# Antibody Fv design against divalent cation tolerance protein

Target, divalent cation tolerance protein: MIVLVETTASSRDEAERIARLCVERGLAACANIDEVRSIYRWQGEMQEETEFRILLKTARESLDALSALIRTNHSYEEPAILALEVCGGSPSFLAWVKENSRGEGG

Starting Fv, numbered sequentially along each chain: VH: EVQLVESGGGLVQPGGSLRLSCAASGFTISDYYMHWVRQAPGKGLEWVAYISTSSGLTSYADSVKGRFTISADTSKNTAYLQMNSLRAEDTAVYYCAREKLGKPTGLDYWGQGTLVTVSS VL: DIQMTQSPSSLSASVGDRVTITCRASQSVYLFFAWYQQKPGKAPKLLIYSASKLQSGVPSRFSGSRSGTDFTLTISSLQPEDFATYYCQQSLSLIQTFGQGTKVEIK

In silico complex, binder last:
Amino acid sequence: MIVLVETTASSRDEAERIARLCVERGLAACANIDEVRSIYRWQGEMQEETEFRILLKTARESLDALSALIRTNHSYEEPAILALEVCGGSPSFLAWVKENSRGEGG
Amino acid sequence: EVQLVESGGGLVQPGGSLRLSCAASGFTISDYYMHWVRQAPGKGLEWVAYISTSSGLTSYADSVKGRFTISADTSKNTAYLQMNSLRAEDTAVYYCAREKLGKPTGLDYWGQGTLVTVSS
Amino acid sequence: DIQMTQSPSSLSASVGDRVTITCRASQSVYLFFAWYQQKPGKAPKLLIYSASKLQSGVPSRFSGSRSGTDFTLTISSLQPEDFATYYCQQSLSLIQTFGQGTKVEIK
Repeated sequence: MIVLVETTASSRDEAERIARLCVERGLAACANIDEVRSIYRWQGEMQEETEFRILLKTARESLDALSALIRTNHSYEEPAILALEVCGGSPSFLAWVKENSRGEGG
Repeated sequence: EVQLVESGGGLVQPGGSLRLSCAASGFTISDYYMHWVRQAPGKGLEWVAYISTSSGLTSYADSVKGRFTISADTSKNTAYLQMNSLRAEDTAVYYCAREKLGKPTGLDYWGQGTLVTVSS
Repeated sequence: DIQMTQSPSSLSASVGDRVTITCRASQSVYLFFAWYQQKPGKAPKLLIYSASKLQSGVPSRFSGSRSGTDFTLTISSLQPEDFATYYCQQSLSLIQTFGQGTKVEIK
């Protein structure tokens, strides 16, 4: 089973650093990065800022380790980390994601 | 045969600079993180820095951040450690080691080390 | 930084003994964990990677295990060539750290 994992960072440099780390450590097969406008309420105040979203494609069994890698290496103390189950896709792409995101040594 | 050979160590005064080299043979560094790990006389191992030869991502121990720069030249199959503003506490044997990209396989090959002595 | 605390700092043992060394991470490092052996005057040698996987060429008397943040290296029957210093390492963080080492000496 494959999941999509989403997190956000305050700068493009940080988003790219986290994405590279996740892919290089074998916990995500790929990452997509885009610039987003974030609007939310925090401590009673409306917040509006530019952030950088990282969308990671990974095997479900790697979710906990991937989340730990993101959290440990993120500048936010409590980064948003969300996982969405993938209900289907092209078989060759799903297999490729699974092969490239298990995160276990060798 | 996989080999890592460190060079460039020596005696240097505080505030001085040295450039260490780690020449690799028997494999291509482009598939690896390259690490530097040091060991002060009679002490344990201290991780210093690594570079991803794929993305150029670097990381440094707090004790060397801002003073040391790791780099790699894949065309020469060699990693480097530029050490500036050296202090007495930087005295150590400096090891080069590799880590496979993609999956965590640990530091599976180490060089024999090069001694750096920082002394007046 | 993630601290790696080894215990004991040293131990004395006889050939044939079962030896256990532990390493505690200050937070979960999952399987981003390795054990190394170092003999005097020599570079460290990888023994165990991914917490429990035996590196090629390492004798089967060595084994590693994980329980939460606690990691254990076990030598089932100590041999003369096993007298050395052992180090644990985490590689989850961009800033990697070693434990302080455990010296195994002849009793």

All structures and binding outcomes here are computed predictions, not measurements.

## Light-chain loops and the heavy-chain contact with target Glu24

The first step makes light Leu92→Asp and Leu94→His. Leu92 lies against target Ala68 and Leu69, and Leu94 against target Arg17, Leu21 and Asn73; both also form backbone hydrogen bonds to the target. The variant ranks far lower than the parent sequence, the best design so far, and is dropped. It cannot be placed reliably, perhaps because polar groups suit these largely hydrophobic helix surfaces poorly.

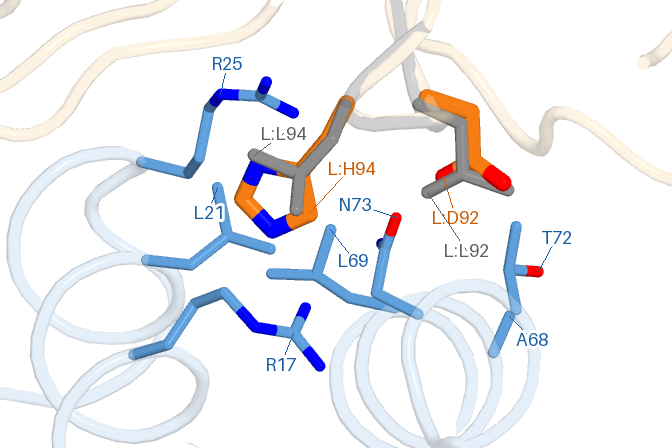
Light Leu92→Asp and Leu94→His, overlaid on the parent's pose near target Leu21, Ala68, Leu69 and Asn73, with old side chains gray, new ones orange and target residues blue. Here and below, any dashes link polar atoms that lie close in one sampled model; the text goes by what most predictions agree on, which may be fewer bonds.

Next come heavy Ser52→Lys and light Leu31→Asn. Ser52 hydrogen-bonds to target Glu24, while Leu31 only grazes target Glu104. By the model, this pair is much less likely to bind, and it is discarded. No dependable pose emerges; lysine complements glutamate's charge but may be too long for serine's place.

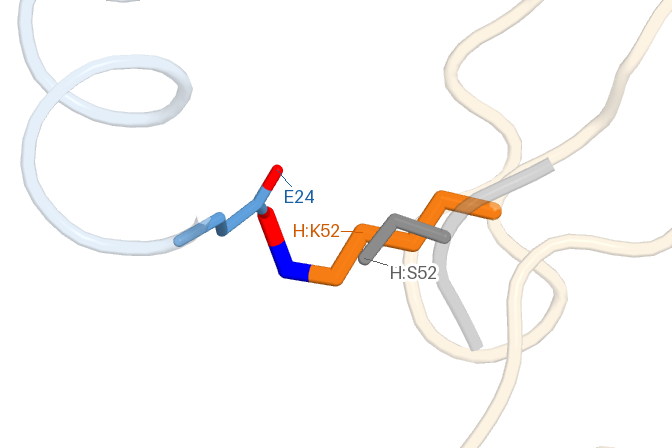
Heavy Ser52→Lys beside target Glu24.

Light Tyr30→His and Phe32→Tyr alter CDR-L1, where Tyr30 rests on target Asp64, Ala65 and Ala68, and Phe32 on target Arg25 and Leu27. The ranking is essentially unchanged, so the parent sequence stays. Both new rings keep those contacts, suggesting tolerance for similar shapes, although heavy Tyr50 loses its hydrogen bond to target Arg25.

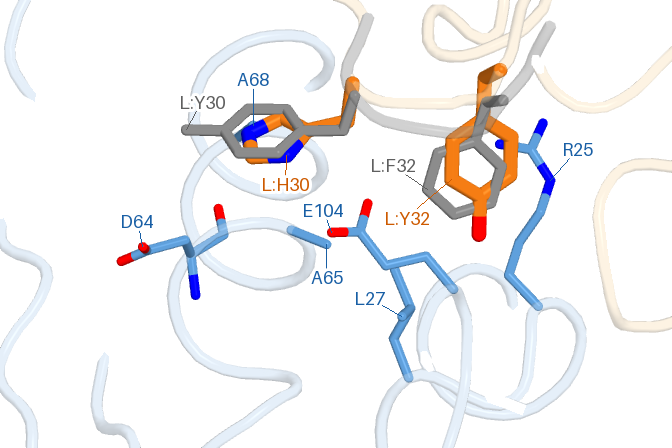
Light Tyr30→His and Phe32→Tyr with target Arg25, Leu27, Asp64, Ala65 and Ala68.

In CDR-L3, light Ser91→Trp and Ser93→Trp replace a residue whose backbone bonds to target Arg25 and one that brushes target Arg25, Thr72 and Asn73. The variant underperforms in silico and is set aside. Its pose is uncertain, and the bulky rings may crowd the loop.

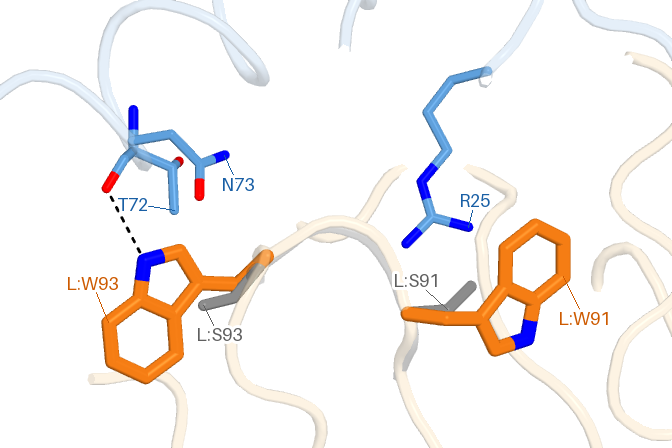
Light Ser91→Trp and Ser93→Trp near target Arg25, Thr72 and Asn73.

Light Ser91→Gln then changes the residue bonded to target Arg25 on its own. It ranks far lower and is not kept. Again the model finds no reliable placement. Together with the tryptophan variant, this suggests that the position has little room for a larger side chain.

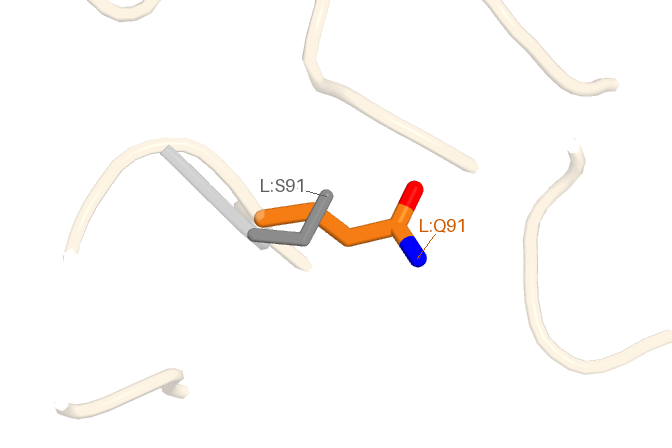
Light Ser91→Gln, with no target residue near enough to draw.

## CDR-H3 and the neighboring light-chain loops

Heavy Lys103→Tyr replaces a lysine that only skims target Glu24 and the target's C-terminal tail. In silico it outperforms the parent sequence by a wide margin and takes its place. The tyrosine lies against target Leu27, Gly103 and Glu104, and its backbone bonds to that of target Arg25. Heavy Glu99 gains a salt bridge to that arginine, while heavy Tyr50 and light Ser91 lose their bonds to it. The ring probably anchors the loop on a surface that lysine left mostly unused.

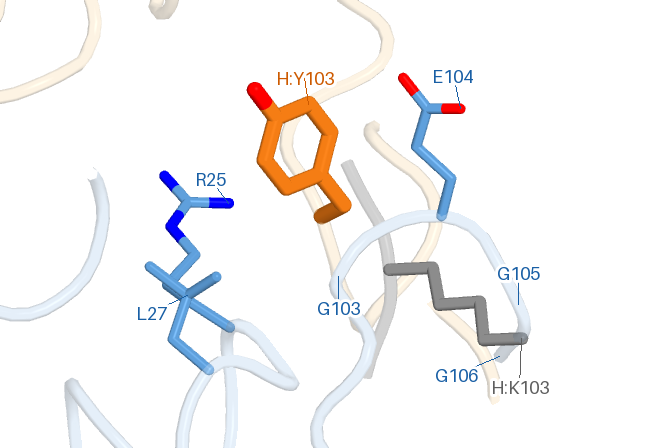
Heavy Lys103→Tyr among target Arg25, Leu27, Gly103 and Glu104.

Heavy Tyr103→Gly removes that ring from target Leu27 and the tail, alongside light Ser28→Leu at a position just touching target Thr72. The result ranks lower, and the parent sequence stands. Glycine makes only glancing contact, leucine makes none that persists, and the heavy Glu99 salt bridge disappears. Loss of the ring is the likelier cause.

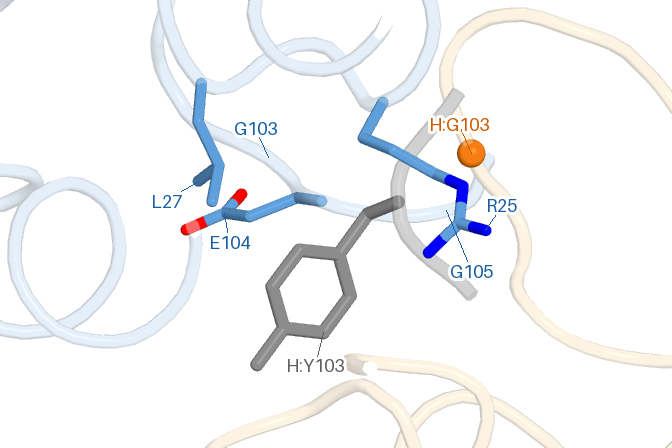
Heavy Tyr103→Gly near target Arg25, Leu27, Gly103 and Glu104.

The next step pairs heavy Tyr103→Phe, at the same site, with light Leu92→Phe, where leucine covers target Ala68, Leu69 and Thr72. The model rates it less likely to bind, and neither mutation is retained. Heavy Phe103 still meets target Leu27 but not Glu104, and light Phe92 loses target Thr72 and the backbone bond to Asn73. The heavy Glu99 salt bridge also goes. Either the missing hydroxyl or the bulkier light-chain residue could be responsible.

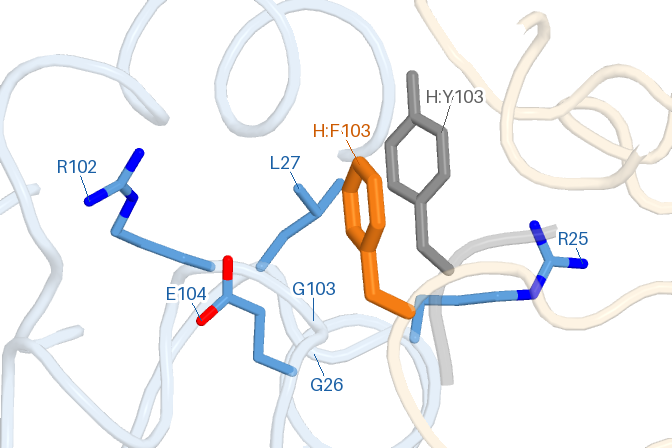
Heavy Tyr103→Phe with target Arg25, Leu27, Arg102, Gly103 and Glu104.

Heavy Thr105→Tyr and light Leu31→Pro change residues with no lasting target contact. This variant ranks higher and becomes the parent sequence. The tyrosine just reaches target Glu104, the proline grazes target Ala65, and heavy Gly102 gains a backbone bond to target Arg25. Such light contacts explain little, though proline may stiffen CDR-L1.

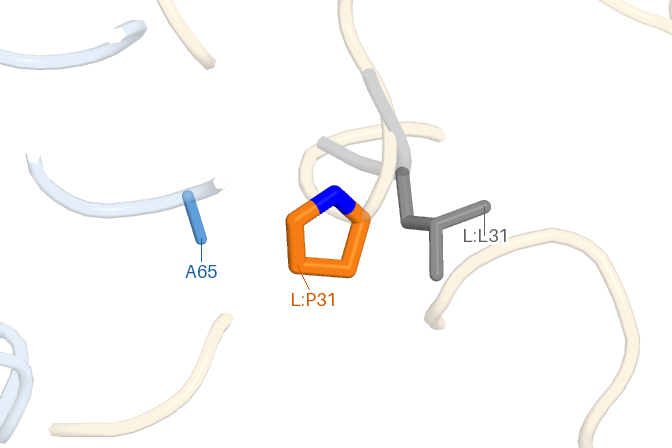
Light Leu31→Pro beside target Ala65.

## The surface around target Leu21, Glu24 and Leu27

Light Phe32→Tyr returns, now with light Leu94→Tyr. Phe32 touches target Arg25, Leu27 and Leu69, and Leu94 touches target Arg17, Leu21 and Asn73. The pair underperforms in silico and is dropped. Tyr32 loses both of its target leucines, Tyr94 loses target Leu21, and the heavy Glu99 salt bridge is gone. Since Tyr32 appeared earlier in a neutral pair, Tyr94 is the stronger suspect, though the parent sequence has since changed.

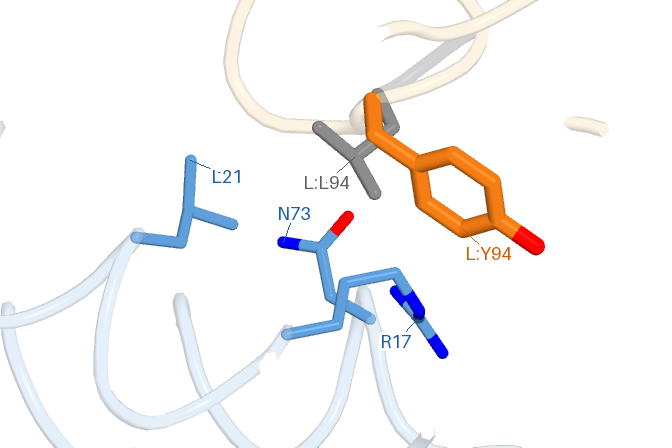
Light Leu94→Tyr near target Arg17, Leu21 and Asn73.

Heavy Gly102→Ser alters a residue whose backbone bonds to target Glu24 and Arg25, while light Phe32→Gln replaces the ring against target Leu27 and Leu69. Binding is far less likely by the model, so both are discarded. The pose is unresolved. Serine may distort a tight turn, or glutamine may cover the leucines poorly.

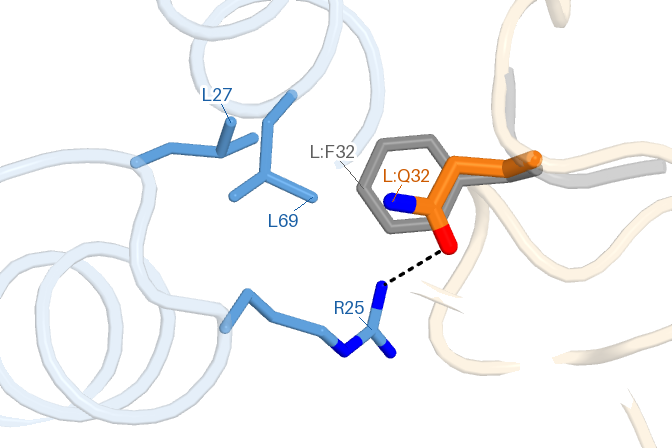
Light Phe32→Gln with target Arg25, Leu27 and Leu69.

Heavy Tyr105→Asp changes a residue at the fringe of target Glu104, and light Leu94→Met revisits the site on target Arg17, Leu21 and Asn73. The variant outperforms the parent sequence in silico, and both mutations carry forward. Aspartate has no persistent target contact. Methionine keeps target Arg17, Leu21 and the backbone bond to Asn73, and heavy Ser55 gains contact with target Arg20. A flexible hydrophobic chain may fit here better than a ring, but neither mutation can be credited alone.

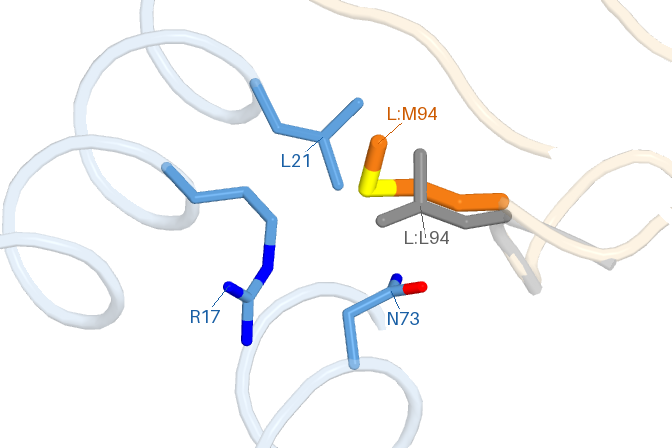
Light Leu94→Met with target Arg17, Leu21 and Asn73.

In CDR-H2, heavy Tyr50→Phe and Ser52→Thr modify a residue brushing target Leu21 and one hydrogen-bonded to target Glu24. They rank lower and are not adopted. Phenylalanine makes no stable contact. Threonine keeps the bond and heavy Ser54 adds one, but heavy Tyr33 loses its hold on target Glu24. The added methyl may disturb this polar cluster.

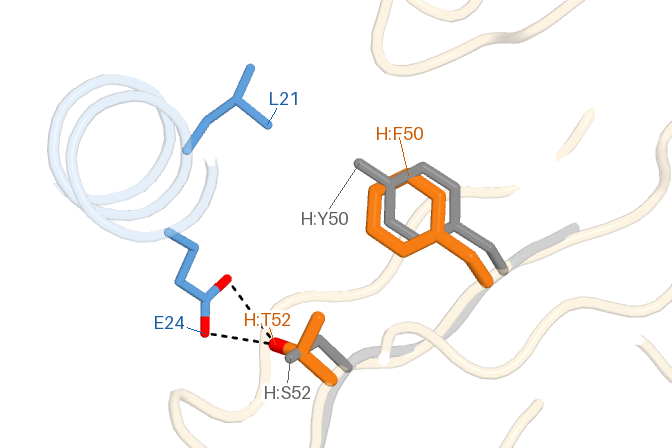
Heavy Tyr50→Phe and Ser52→Thr near target Leu21 and Glu24.

## Heavy position 103 and light position 92

Heavy Tyr103→Ile and light Leu92→Ala shrink the side chains on target Leu27, Gly103 and Glu104, and on target Ala68, Leu69 and Thr72, respectively. The variant is less likely to bind, by the model, and the parent sequence remains. Isoleucine adds a backbone bond to target Gly103 but misses Glu104, while alanine loses target Ala68 and Leu69. Reduced surface coverage probably outweighs the new bond.

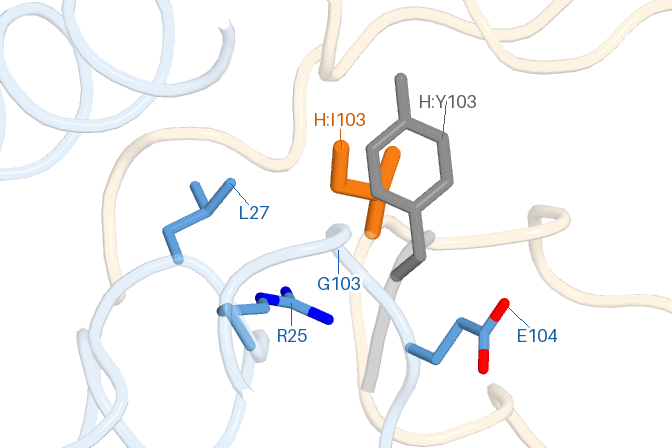
Heavy Tyr103→Ile with target Arg25, Leu27, Gly103 and Glu104.

Heavy Tyr103→Thr and light Leu92→Gly trim the residues covering those same patches further. This pair also ranks lower and is dropped. Threonine hydrogen-bonds to target Gly103 but leaves Leu27, and glycine retains only the backbone bond to target Asn73. Here too, hydrogen bonds seem not to replace hydrophobic contact.

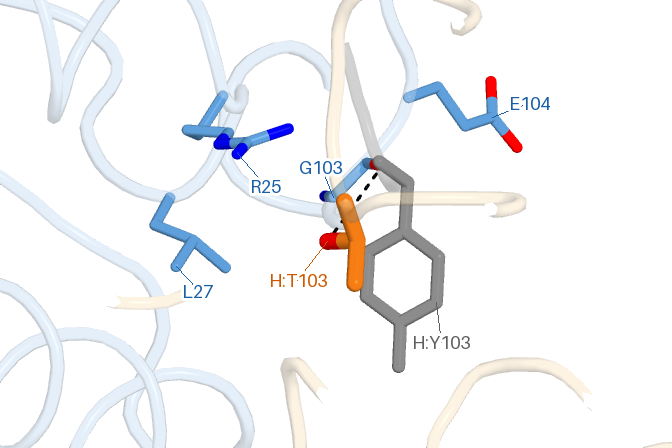
Heavy Tyr103→Thr with target Arg25, Leu27, Gly103 and Glu104.

## What this target wants from a binder

The best design carries heavy Lys103→Tyr and Thr105→Asp with light Leu31→Pro and Leu94→Met. It ranks far higher than the start, with a confidently predicted interface.

Final sequence: VH: EVQLVESGGGLVQPGGSLRLSCAASGFTISDYYMHWVRQAPGKGLEWVAYISTSSGLTSYADSVKGRFTISADTSKNTAYLQMNSLRAEDTAVYYCAREKLGYPDGLDYWGQGTLVTVSS VL: DIQMTQSPSSLSASVGDRVTITCRASQSVYPFFAWYQQKPGKAPKLLIYSASKLQSGVPSRFSGSRSGTDFTLTISSLQPEDFATYYCQQSLSMIQTFGQGTKVEIK

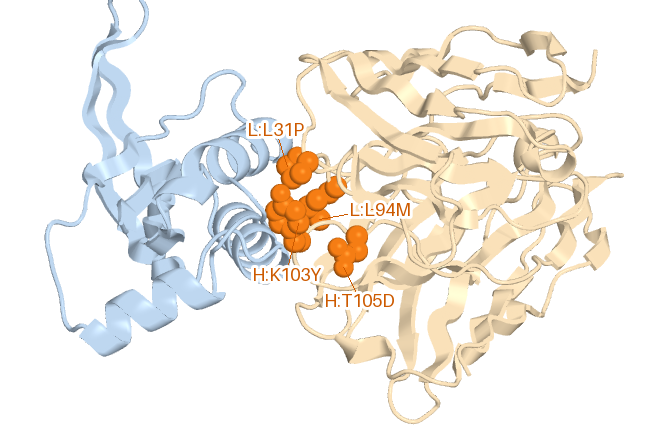
The final complex, with the target pale blue, the binder pale orange and side chains that differ from the start as orange spheres.

The predictions favor tyrosine at heavy 103, covering target Leu27 and the tail; it is the only gain traced to a single mutation. They favor hydrophobic side chains on the target helices: leucine at light 92, methionine or leucine at light 94, and an aromatic ring, preferably phenylalanine, at light 32. In the best model, heavy Tyr33, Ser52 and Ser55 hydrogen-bond to target Glu24, heavy Glu99 pairs with target Arg25, and the backbone of heavy Gly102 bonds to both.

The predictions argue against enlarging light Ser91. Less certainly, since the mutations came in pairs, they disfavor enlarging heavy Ser52 or Gly102, putting a ring at light 94, and giving up hydrophobic coverage at heavy 103 or light 92.